The target is UPF0102 protein EDD28_3362, from Actinomycetes.

Target sequence: MAAKDTLGRRGEDLAVAWAQEQGWSVLARNWRGERGEIDVVARDGDCLVVLEVKTRSSMVLGGPLAAVTPRKLARLRLLTGEWLARADEAGSSEAQGTGGRARGRGGGPSDVRIDVLGILWPDGSEPRLVHVRGAG
Starting binder, an 82-residue minibinder: MKYIFVEFDFAGSNPESKYRELRKAYKMISDDDEEELTEEEVEFKEFILDILKDALKNFIEDFDEDIFEYLLKIIKKKRPKQ

A model of the two together, with the target as the first chain:
């Protein structure tokens, strides 16, 4: 494992702990779809939150870059659709031939949101978090 | 667990509340109440700006990217001298 993967794992661990602290129910982390991964999937009440986590140890070499881009947002929206479809299949897999619309329950949450949690975590210092609700 | 935390809310709101959040970010970055910022404070303000710029790029049609560049210049002026 490269050192970059270690920082990312630390950031994701913190993001999950932070999300739970906000009262969210964490449903998955590192959820893999066919076209990529979602860092954290959670529910904030009736809202499904797709949380992208960006962790850095400093700004010196990073510059203003590896943030959520339009292409990443499009991919996250596709992955969100895939998550919802798989959740619907799990809820209705035993009734696969019915064609009936699952009554709200099979549809999952009443709303969907993409959030970004930025974590700046210098060596030897406490982390600094930026949460952007509704980034996409 | 201990951390420093800043939040911006752009979910589901009308345009005025979104501009209010942008003004909040602007004030936080450009506040001149302190004589100088520590390197850690400068770095966090730069990080906030970086996260906001890319998170909001798709969503603010009228947003002038020059304001982020201006905020970056302000932050750089407050950096401790080397």
């Amino acid at each position: 494992m490269a050192a970059k993967d270690t920082l990312g794992r630390r950031g994701e661990d913190l993001a999950v702990a932070w999300a739970q602290e906000q009262g969210w129910s964490v449903l998955a982390r590192n959820w893999r779809g066919e076209r990529g991964e979602i860092d954290v999937v959670a529910r904030d009440g009736d809202c499904l939150v797709v949380l992208e986590v960006k962790t850095r140890s400093s700004m010196v070499l990073g510059g203003p870059l590896a943030a959520v881009t339009p292409r990443k947002l499009a991919r996250l929206r596709l992955l969100t659709g895939e998550w919802l479809a798989r959740a619907d299949e799990a809820g209705s897999s035993e009734a696969q031939g019915t064609g009936g619309r699952a009554r709200g329950r099979g549809g999952g949450p009443s709303d969907v949101r993409i959030d970004v949690l930025g974590i700046l975590w210098p060596d030897g210092s406490e982390p600094r978090l930026v949460h952007v609700r509704g980034a996409g | 667990m201990k951390y420093i935390f800043v939040e911006f809310d752009f979910a589901g709101s009308n345009p005025e509340s979104k501009y209010r959040e942008l003004r909040k970010a602007y004030k936080m970055i450009s506040d001149d109440d302190e004589e100088e910022l520590t390197e850690e404070e400068v770095e966090f303000k730069e990080f906030i700006l970086d996260i906001l710029k890319d998170a909001l790029k798709n969503f603010i049609e009228d947003f002038d990217e020059d304001i982020f560049e201006y905020l970056l210049k302000i932050i750089k002026k407050k950096r401790p001298k080397q």

Every structure and every effect described here is computed by a model, not measured: the predictions are plausible but untested, and whether any of these designs really binds is unknown.

Would E7K/F8M be a step backward for this binder? Yes, predicted binding worsens, so the starting design remains the baseline. Both residues sit on the binder's first strand, which runs alongside a strand of the target. In the baseline, E7 hydrogen-bonds to the target's H131 and lies against H131 and R133, while F8 rests on V130. The swap puts K7 near R133, positive beside positive, which probably hurts. M8 keeps the backbone hydrogen bonds to H131 and R133 but loses V130. With both changed at once, the blame can't be divided.

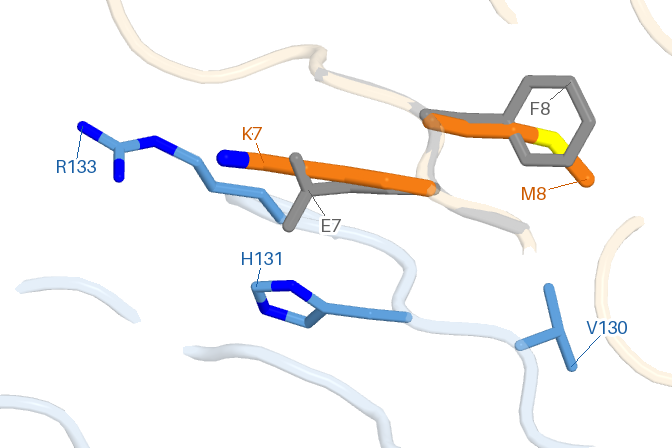
Close-up of E7K/F8M, with the old side chains in gray, the new ones in orange, and the target's V130, H131 and R133 in blue. Dashes in these pictures mark polar contacts in a single prediction; the text follows the consensus of the predictions, so the two can differ.

Which better describes the E40Y/F59Y variant: a stronger binder than the baseline, or a weaker one? Neither; it is predicted to bind about equally well, and the baseline stays put. Both positions are on the binder's second helix. E40 forms a salt bridge with the target's R128. Y40 gives that up, though it still lies against R128 and its backbone hydrogen-bonds there. F59 has only a slight contact with G134, whereas Y59 hydrogen-bonds to the backbone of G134 and also rests on A135. The new contacts may roughly offset the lost charge pairing.

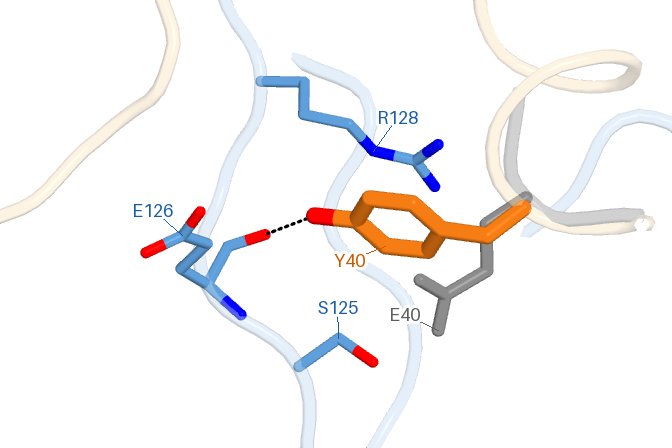
Close-up of E40Y, with the target's S125, E126 and R128.

Is this binder improved by F5Y/V6K? It appears so: the variant is predicted to bind better, and both swaps carry forward into the new baseline. On the first strand, F5 packs against the target's W18, L129 and H131. Y5 lets go of L129 but keeps W18 and H131, and adds a hydrogen bond to H131. Tyrosine keeps the aromatic ring and brings a hydroxyl, a plausible reason for the gain. K6 holds the same backbone hydrogen bonds to L129 and H131 that V6 did, with no side-chain contact noted for either. Its share in the improvement remains open.

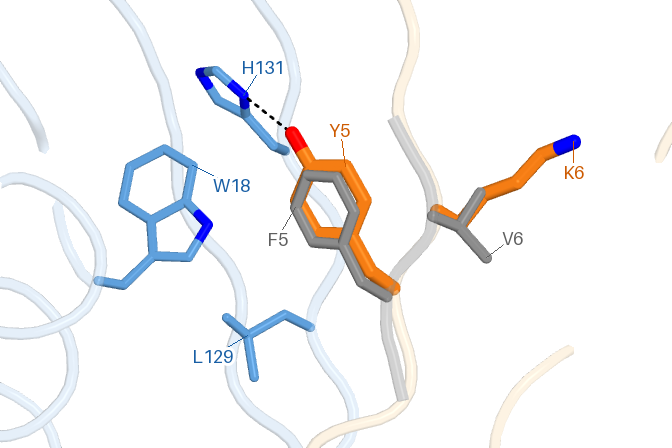
Close-up of F5Y/V6K, with the target's W18, L129 and H131.

Would N58F/E69G be a step backward for this binder? Yes, it is predicted to bind worse, and the baseline is unchanged. N58 lies near the end of the second helix, against the target's L73. F58 covers more, touching both P70 and L73. E69, on the third helix, has no steady contact with the target, and neither does G69. On paper the interface has gained a little, so the contacts don't explain the decline. It is a useful reminder that a bigger greasy side chain touching more of the target need not mean a better prediction.

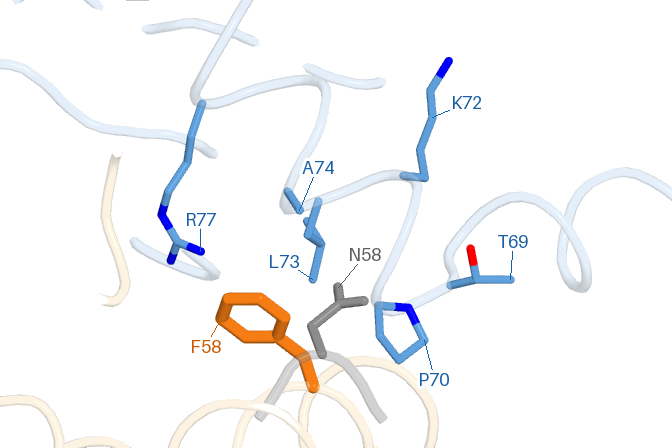
Close-up of N58F, with the target's T69, P70, K72, L73, A74 and R77.

Which better describes the L52W/D54S variant: a stronger binder than the baseline, or a weaker one? A weaker one, by a large predicted margin, so neither swap is kept. In the second helix, L52 has only a slight contact with the target's V132, and W52 has no steady contact at all. D54 packs against V68, while S54 just grazes A67 and V68. Damage shows up elsewhere too: K18 loses its hydrogen bond to the backbone of G134, and D50 loses its salt bridge with R56. Tryptophan is much bulkier than leucine and may push the helix out of place, but D54S changes at the same time.

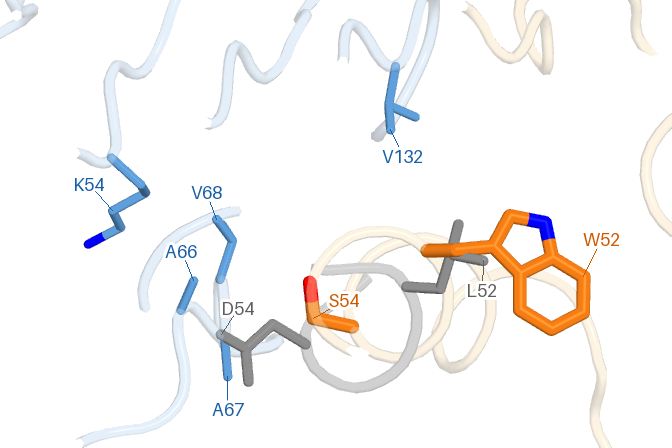
Close-up of L52W/D54S, with the target's K54, A66, A67, V68 and V132.

Is this binder improved by E7D/E43F? It appears not; predicted binding worsens, and the baseline stands. E7, on the first strand, lies against the target's R133; the shorter D7 only brushes H131. E43, on the second helix, packs on S58, M59 and L120 and hydrogen-bonds to the backbone of M59. F43 still covers S58 and M59 but loses L120 and the hydrogen bond. Phenylalanine's side chain has no polar group to replace that bond, which may be part of the cost. The two swaps can't be told apart here.

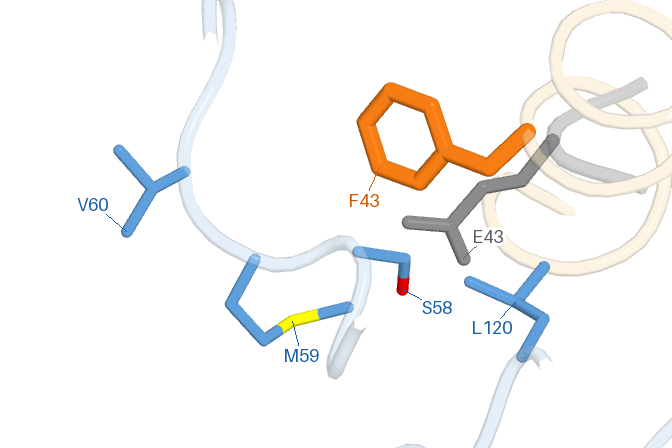
Close-up of E43F, with the target's S58, M59, V60 and L120.

Would E46K/I51T be a step backward for this binder? Yes, the variant is predicted to be weaker, and the baseline carries on as before. Both residues are on the second helix. Position 46 has a slight contact with the target's M59 whether it is glutamate or lysine. I51 packs against K54 and V130, and T51 keeps only V130. Threonine is smaller and more polar than isoleucine, so it probably fills this spot less well. K18 also loses its hydrogen bond to the backbone of G134, and F44 loses L120, though neither loss can be pinned on one swap.

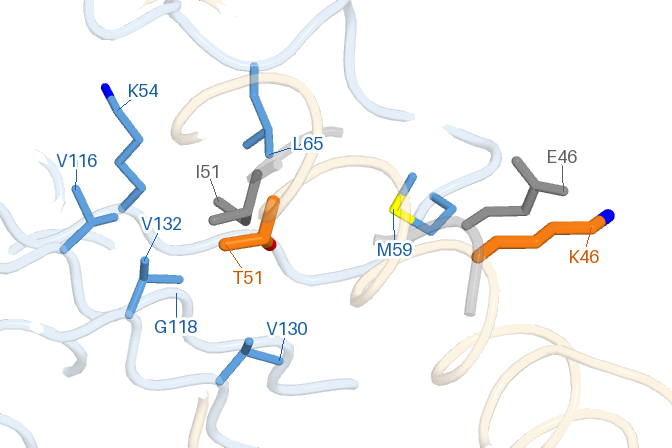
Close-up of E46K/I51T, with the target's K54, M59, L65, V116, G118, V130 and V132.

Which better describes the A55I/N58S variant: a stronger binder than the baseline, or a weaker one? A stronger binder, according to the prediction, and both swaps join the baseline. A55, on the second helix, makes no steady contact with the target. I55 reaches V116, V132 and A135, so a larger hydrophobic side chain now meets hydrophobic neighbors, which is the likeliest source of the gain. One turn further along, N58 touches L73, and the smaller S58 touches both P70 and L73. Since the two arrive together, S58 may also be helping.

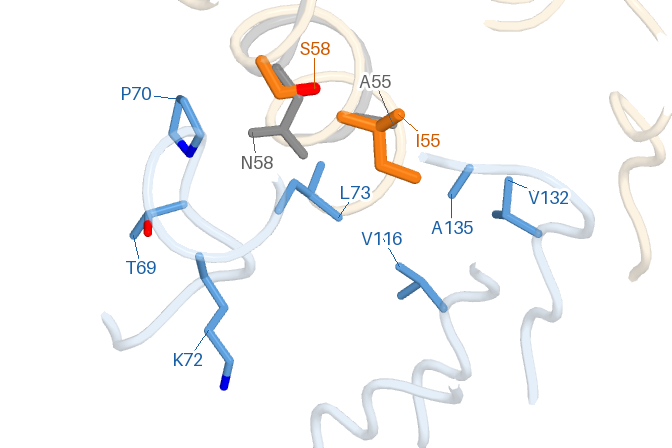
Close-up of A55I/N58S, with the target's T69, P70, K72, L73, V116, V132 and A135.

Is this binder improved by E7S/S58F? It appears not; it is predicted to bind worse, and the baseline holds. On the first strand, E7 rests against the target's R133, while S7 only skims H131. Serine carries no negative charge to set near that arginine, a likely handicap. At the end of the second helix, F58 spreads over P70, L73, A74 and G136, more than S58 covers. Yet K18, on the first helix, loses its hydrogen bonds to the backbones of G134 and G136, and F44 loses V130. The extra area at position 58 doesn't rescue the variant.

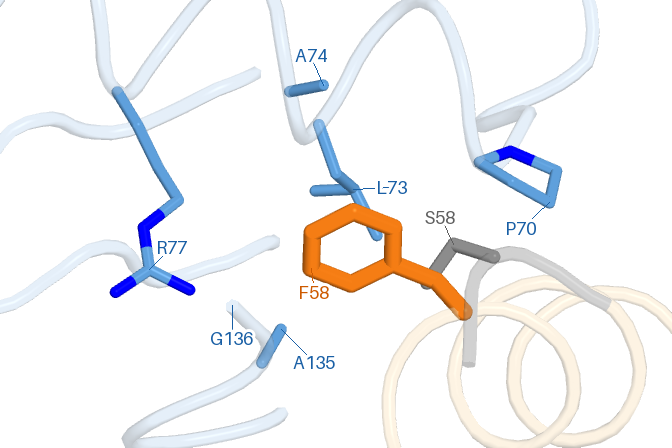
Close-up of S58F, with the target's P70, L73, A74, R77, A135 and G136.

Would Y5L/S58F be a step backward for this binder? Yes, predicted binding drops, and the baseline is kept. Y5, on the first strand, packs on the target's W18 and H131 and hydrogen-bonds to H131. L5 touches only L129. Leucine has neither the ring nor the hydroxyl, so it can't replace what tyrosine does here. F58, on the second helix, again covers more than serine, reaching P70, L73, R77 and G136, but again K18 loses both of its hydrogen bonds to the target's backbone. Either swap could be contributing.

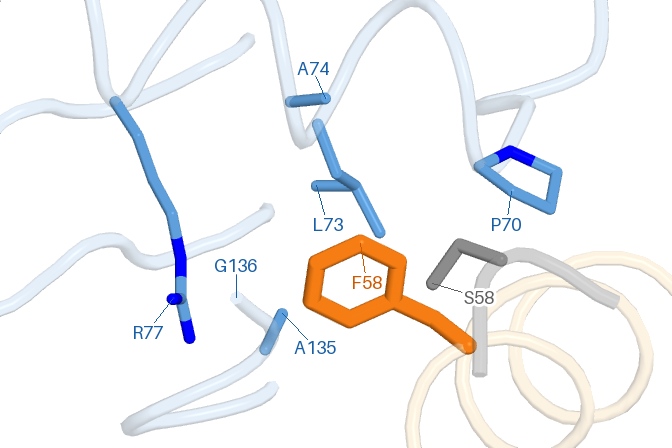
Close-up of S58F from the Y5L/S58F variant, with the target's P70, L73, A74, R77, A135 and G136.

Which better describes the Y5I/D54N variant: a stronger binder than the baseline, or a weaker one? A weaker one, the model suggests, so the baseline doesn't move. I5 keeps the target's W18 and picks up L129, but loses H131, both the packing and the hydrogen bond. Isoleucine's side chain has no polar group, so that bond can't be remade. On the second helix, D54 rests on V68, while N54 shifts to A66. E7 also loses R133, and K18 loses its bonds to G134 and G136. The result fits a preference for tyrosine at position 5, without proving it.

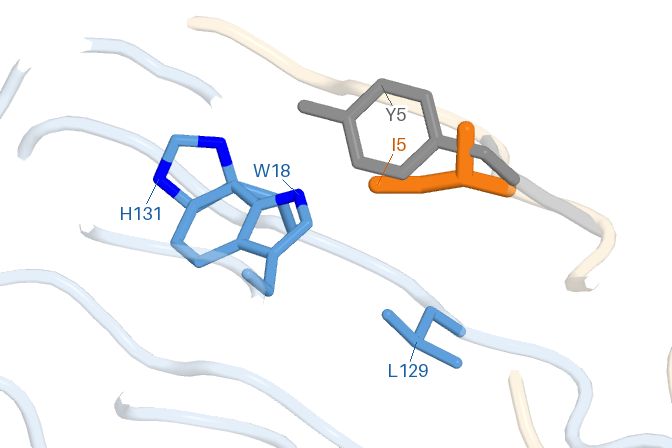
Close-up of Y5I, with the target's W18, L129 and H131.

Is this binder improved by Y3H/S58D? It appears not; predicted binding worsens, and both swaps are dropped. Y3, in the loop before the first strand, lies against the target's W18, P127 and L129 and hydrogen-bonds to E21. H3 makes no steady contact at all. Histidine's smaller side chain probably can't cover the same ground. Nearby, I4 loses its backbone hydrogen bonding with P127. At the other end of the interface, D58 trades P70 for K72 while keeping L73. The loss around Y3 is the more striking one, but S58D may add to it.

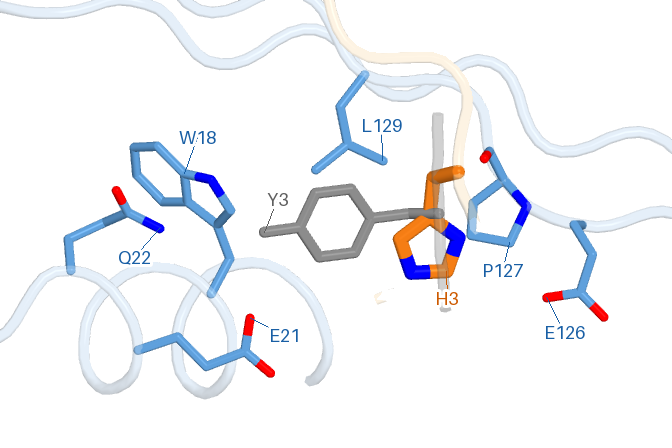
Close-up of Y3H, with the target's W18, E21, Q22, E126, P127 and L129.

Would F47Y/D62N be a step backward for this binder? No, more like standing still: predicted binding is about the same, and the baseline is retained. F47 sits in the middle of the second helix and packs on the target's R56, M59, G118, I119, L120 and V130. Y47 keeps all of those and adds hydrogen bonds to the backbones of K54 and I119. D62, in the loop after the helix, forms a salt bridge with R77; N62, with no charge, manages only slight contacts there. The gain at one position may cancel the loss at the other.

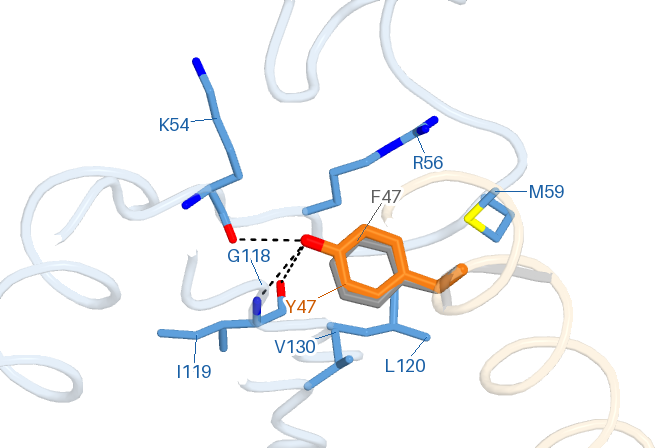
Close-up of F47Y, with the target's K54, R56, M59, G118, I119, L120 and V130.

Which better describes the Y5Q/F68K variant: a stronger binder than the baseline, or a weaker one? A weaker one, by prediction, and the baseline survives. Q5 hydrogen-bonds to the target's W18 but no longer packs on W18 or H131, and the hydrogen bond to H131 is gone. Glutamine is polar but has no aromatic ring to lay against those residues, a reasonable explanation for the loss. Position 68, on the third helix, has no steady contact with the target before or after, so the contacts can't say whether F68K matters.

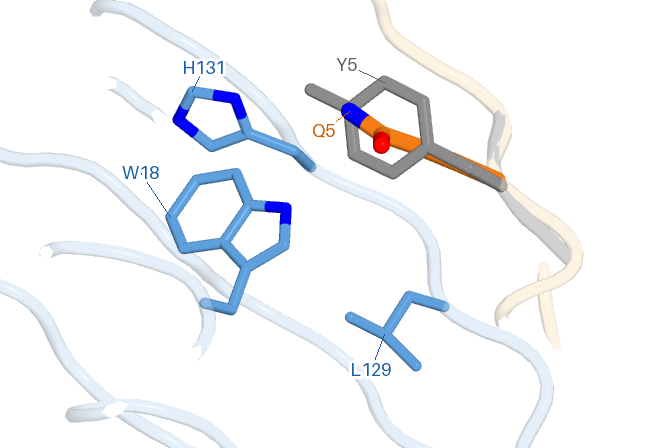
Close-up of Y5Q, with the target's W18, L129 and H131.

Is this binder improved by I48V/L52Y? It appears not; predicted binding falls a long way, and the baseline remains. Both positions are on the second helix. I48 packs against the target's V130, and so does V48. L52 just touches V132, and Y52 has no steady contact. The direct changes are small, but K18 loses its hydrogen bonds to G134 and G136, and I55 loses V116. A bulky aromatic at position 52 may disturb how the helix sits, as it may have done with tryptophan, though in both cases a second swap came along.

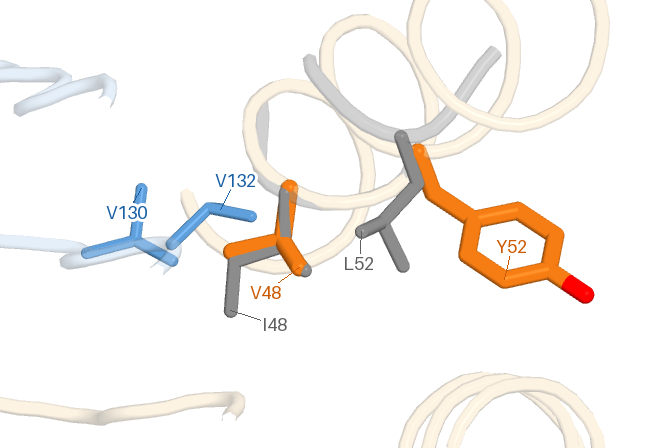
Close-up of I48V/L52Y, with the target's V130 and V132.

Would F47L/D54K be a step backward for this binder? Yes, and a large one by prediction, so the baseline stays as it is. F47 covers six target residues from the middle of the second helix. L47 holds on to M59 and V130 and gains P64, but loses R56, G118, I119 and L120. Leucine is smaller and has no ring, so it probably leaves much of this surface uncovered. K54 still touches V68 and adds A66. Further off, K18 loses its two hydrogen bonds and E43 loses the one to the backbone of M59. D54K could share the blame.

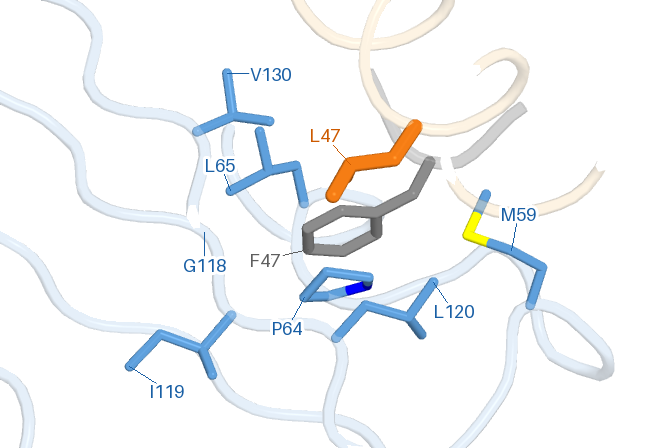
Close-up of F47L, with the target's M59, P64, L65, G118, I119, L120 and V130.

Which better describes the M1V/D50N variant: a stronger binder than the baseline, or a weaker one? Neither; the prediction puts it level, and the baseline is left alone. M1, at the very start of the chain, lies on the target's L14, A17, W18 and E21, and its backbone hydrogen-bonds to E21. V1 touches only P127. On the second helix, D50 forms a salt bridge with R56, while N50 hydrogen-bonds to K54 instead; both rest on M59. That is a fair amount of contact to lose for no predicted penalty, and the contacts don't explain why.

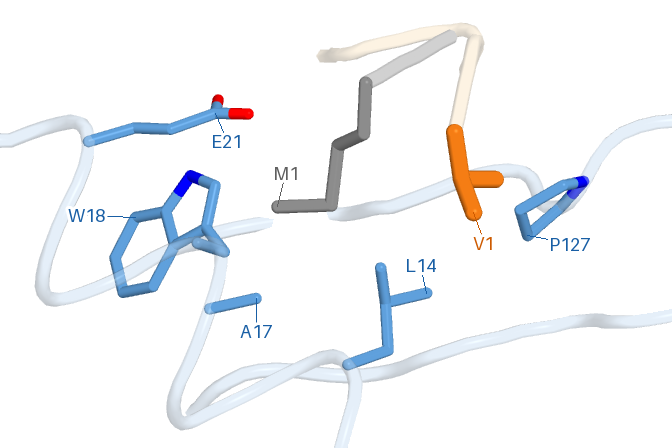
Close-up of M1V, with the target's L14, A17, W18, E21 and P127.

Is this binder improved by S58R/E61R? It appears not; the variant is predicted to be weaker, and the baseline goes unchanged. Near the end of the second helix, S58 packs on the target's P70 and L73, and E61 on P70. R58 leaves both behind and hydrogen-bonds to the backbone of A135, while R61 has no steady contact. Long, charged arginines probably suit this largely hydrophobic spot poorly. K18 also loses its bonds to G134 and G136, and F44 loses V130.

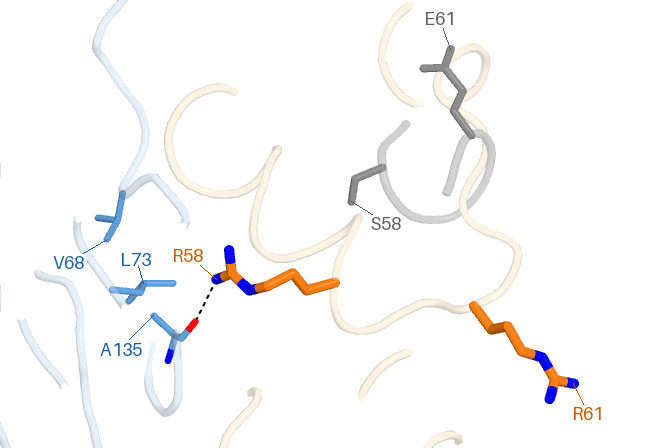
Close-up of S58R/E61R, with the old binder laid onto the new pose and the target's V68, L73 and A135.

Would F44Y/E65K be a step backward for this binder? Yes, predicted binding worsens, and the baseline stands. F44, on the second helix, packs on the target's L120, R128, L129 and V130. Y44 keeps R128 and L129 and gains a hydrogen bond to the backbone of L129, but gives up L120 and V130. The more polar tyrosine may be less at home among those hydrophobic residues. Position 65, on the third helix, has no steady contact with either residue. K18 and E43 also lose their hydrogen bonds to the target's backbone.

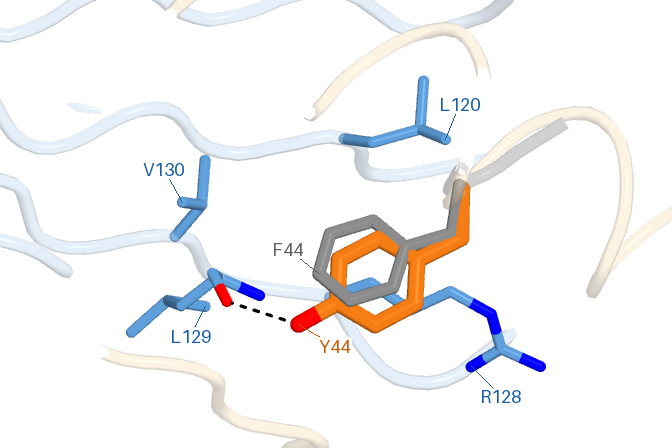
Close-up of F44Y, with the target's L120, R128, L129 and V130.

The best design overall is therefore the starting binder plus F5Y, V6K, A55I and N58S, and it is predicted to bind better than the start.

Final binder sequence: MKYIYKEFDFAGSNPESKYRELRKAYKMISDDDEEELTEEEVEFKEFILDILKDILKSFIEDFDEDIFEYLLKIIKKKRPKQ

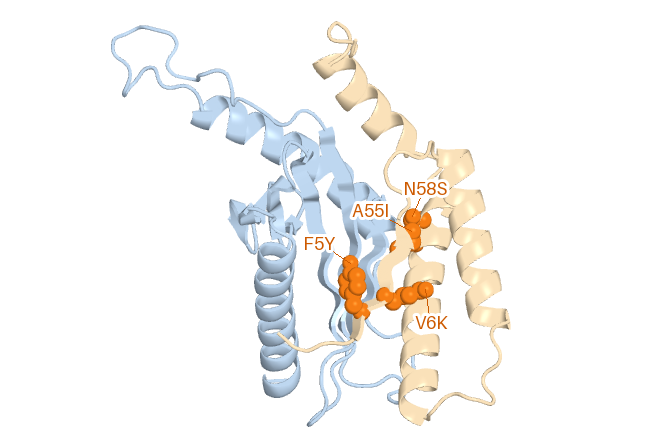
The whole final complex, with the target in pale blue, the binder in pale orange, and the side chains that differ from the start as orange spheres.

So what does this target want from a binder? The predictions favor two surfaces working together. The first is a strand that pairs, backbone to backbone, with the target's 129–133 stretch. On it, position 5 favors tyrosine, which can pack on W18 and H131 and hydrogen-bond to H131; leucine, isoleucine and glutamine all appear in weaker variants. Position 7 favors glutamate near R133, with lysine, aspartate and serine all faring worse. Just before the strand, Y3 looks worth keeping for W18 and E21.

The second is a long helix with a hydrophobic face. Position 47 wants a large aromatic: phenylalanine and tyrosine both seem to serve, while leucine comes with a steep drop. Position 44 favors phenylalanine, position 51 isoleucine, and position 55 a hydrophobic side chain big enough to reach V116 and V132. At position 43, glutamate's hydrogen bond to the backbone of M59 seems worth preserving.

What to avoid? Mainly positive charge beside R133, bulky aromatics at position 52, and large or charged side chains at position 58, where small serine sits in the best design and phenylalanine never helps despite touching more. K18 deserves care too: its hydrogen bonds to the backbones of G134 and G136 vanish in many of the weaker variants, though that may be a symptom rather than a cause. Nearly all these lessons come from paired swaps, so each is a lean, not a rule, and the next thing to try is one swap at a time.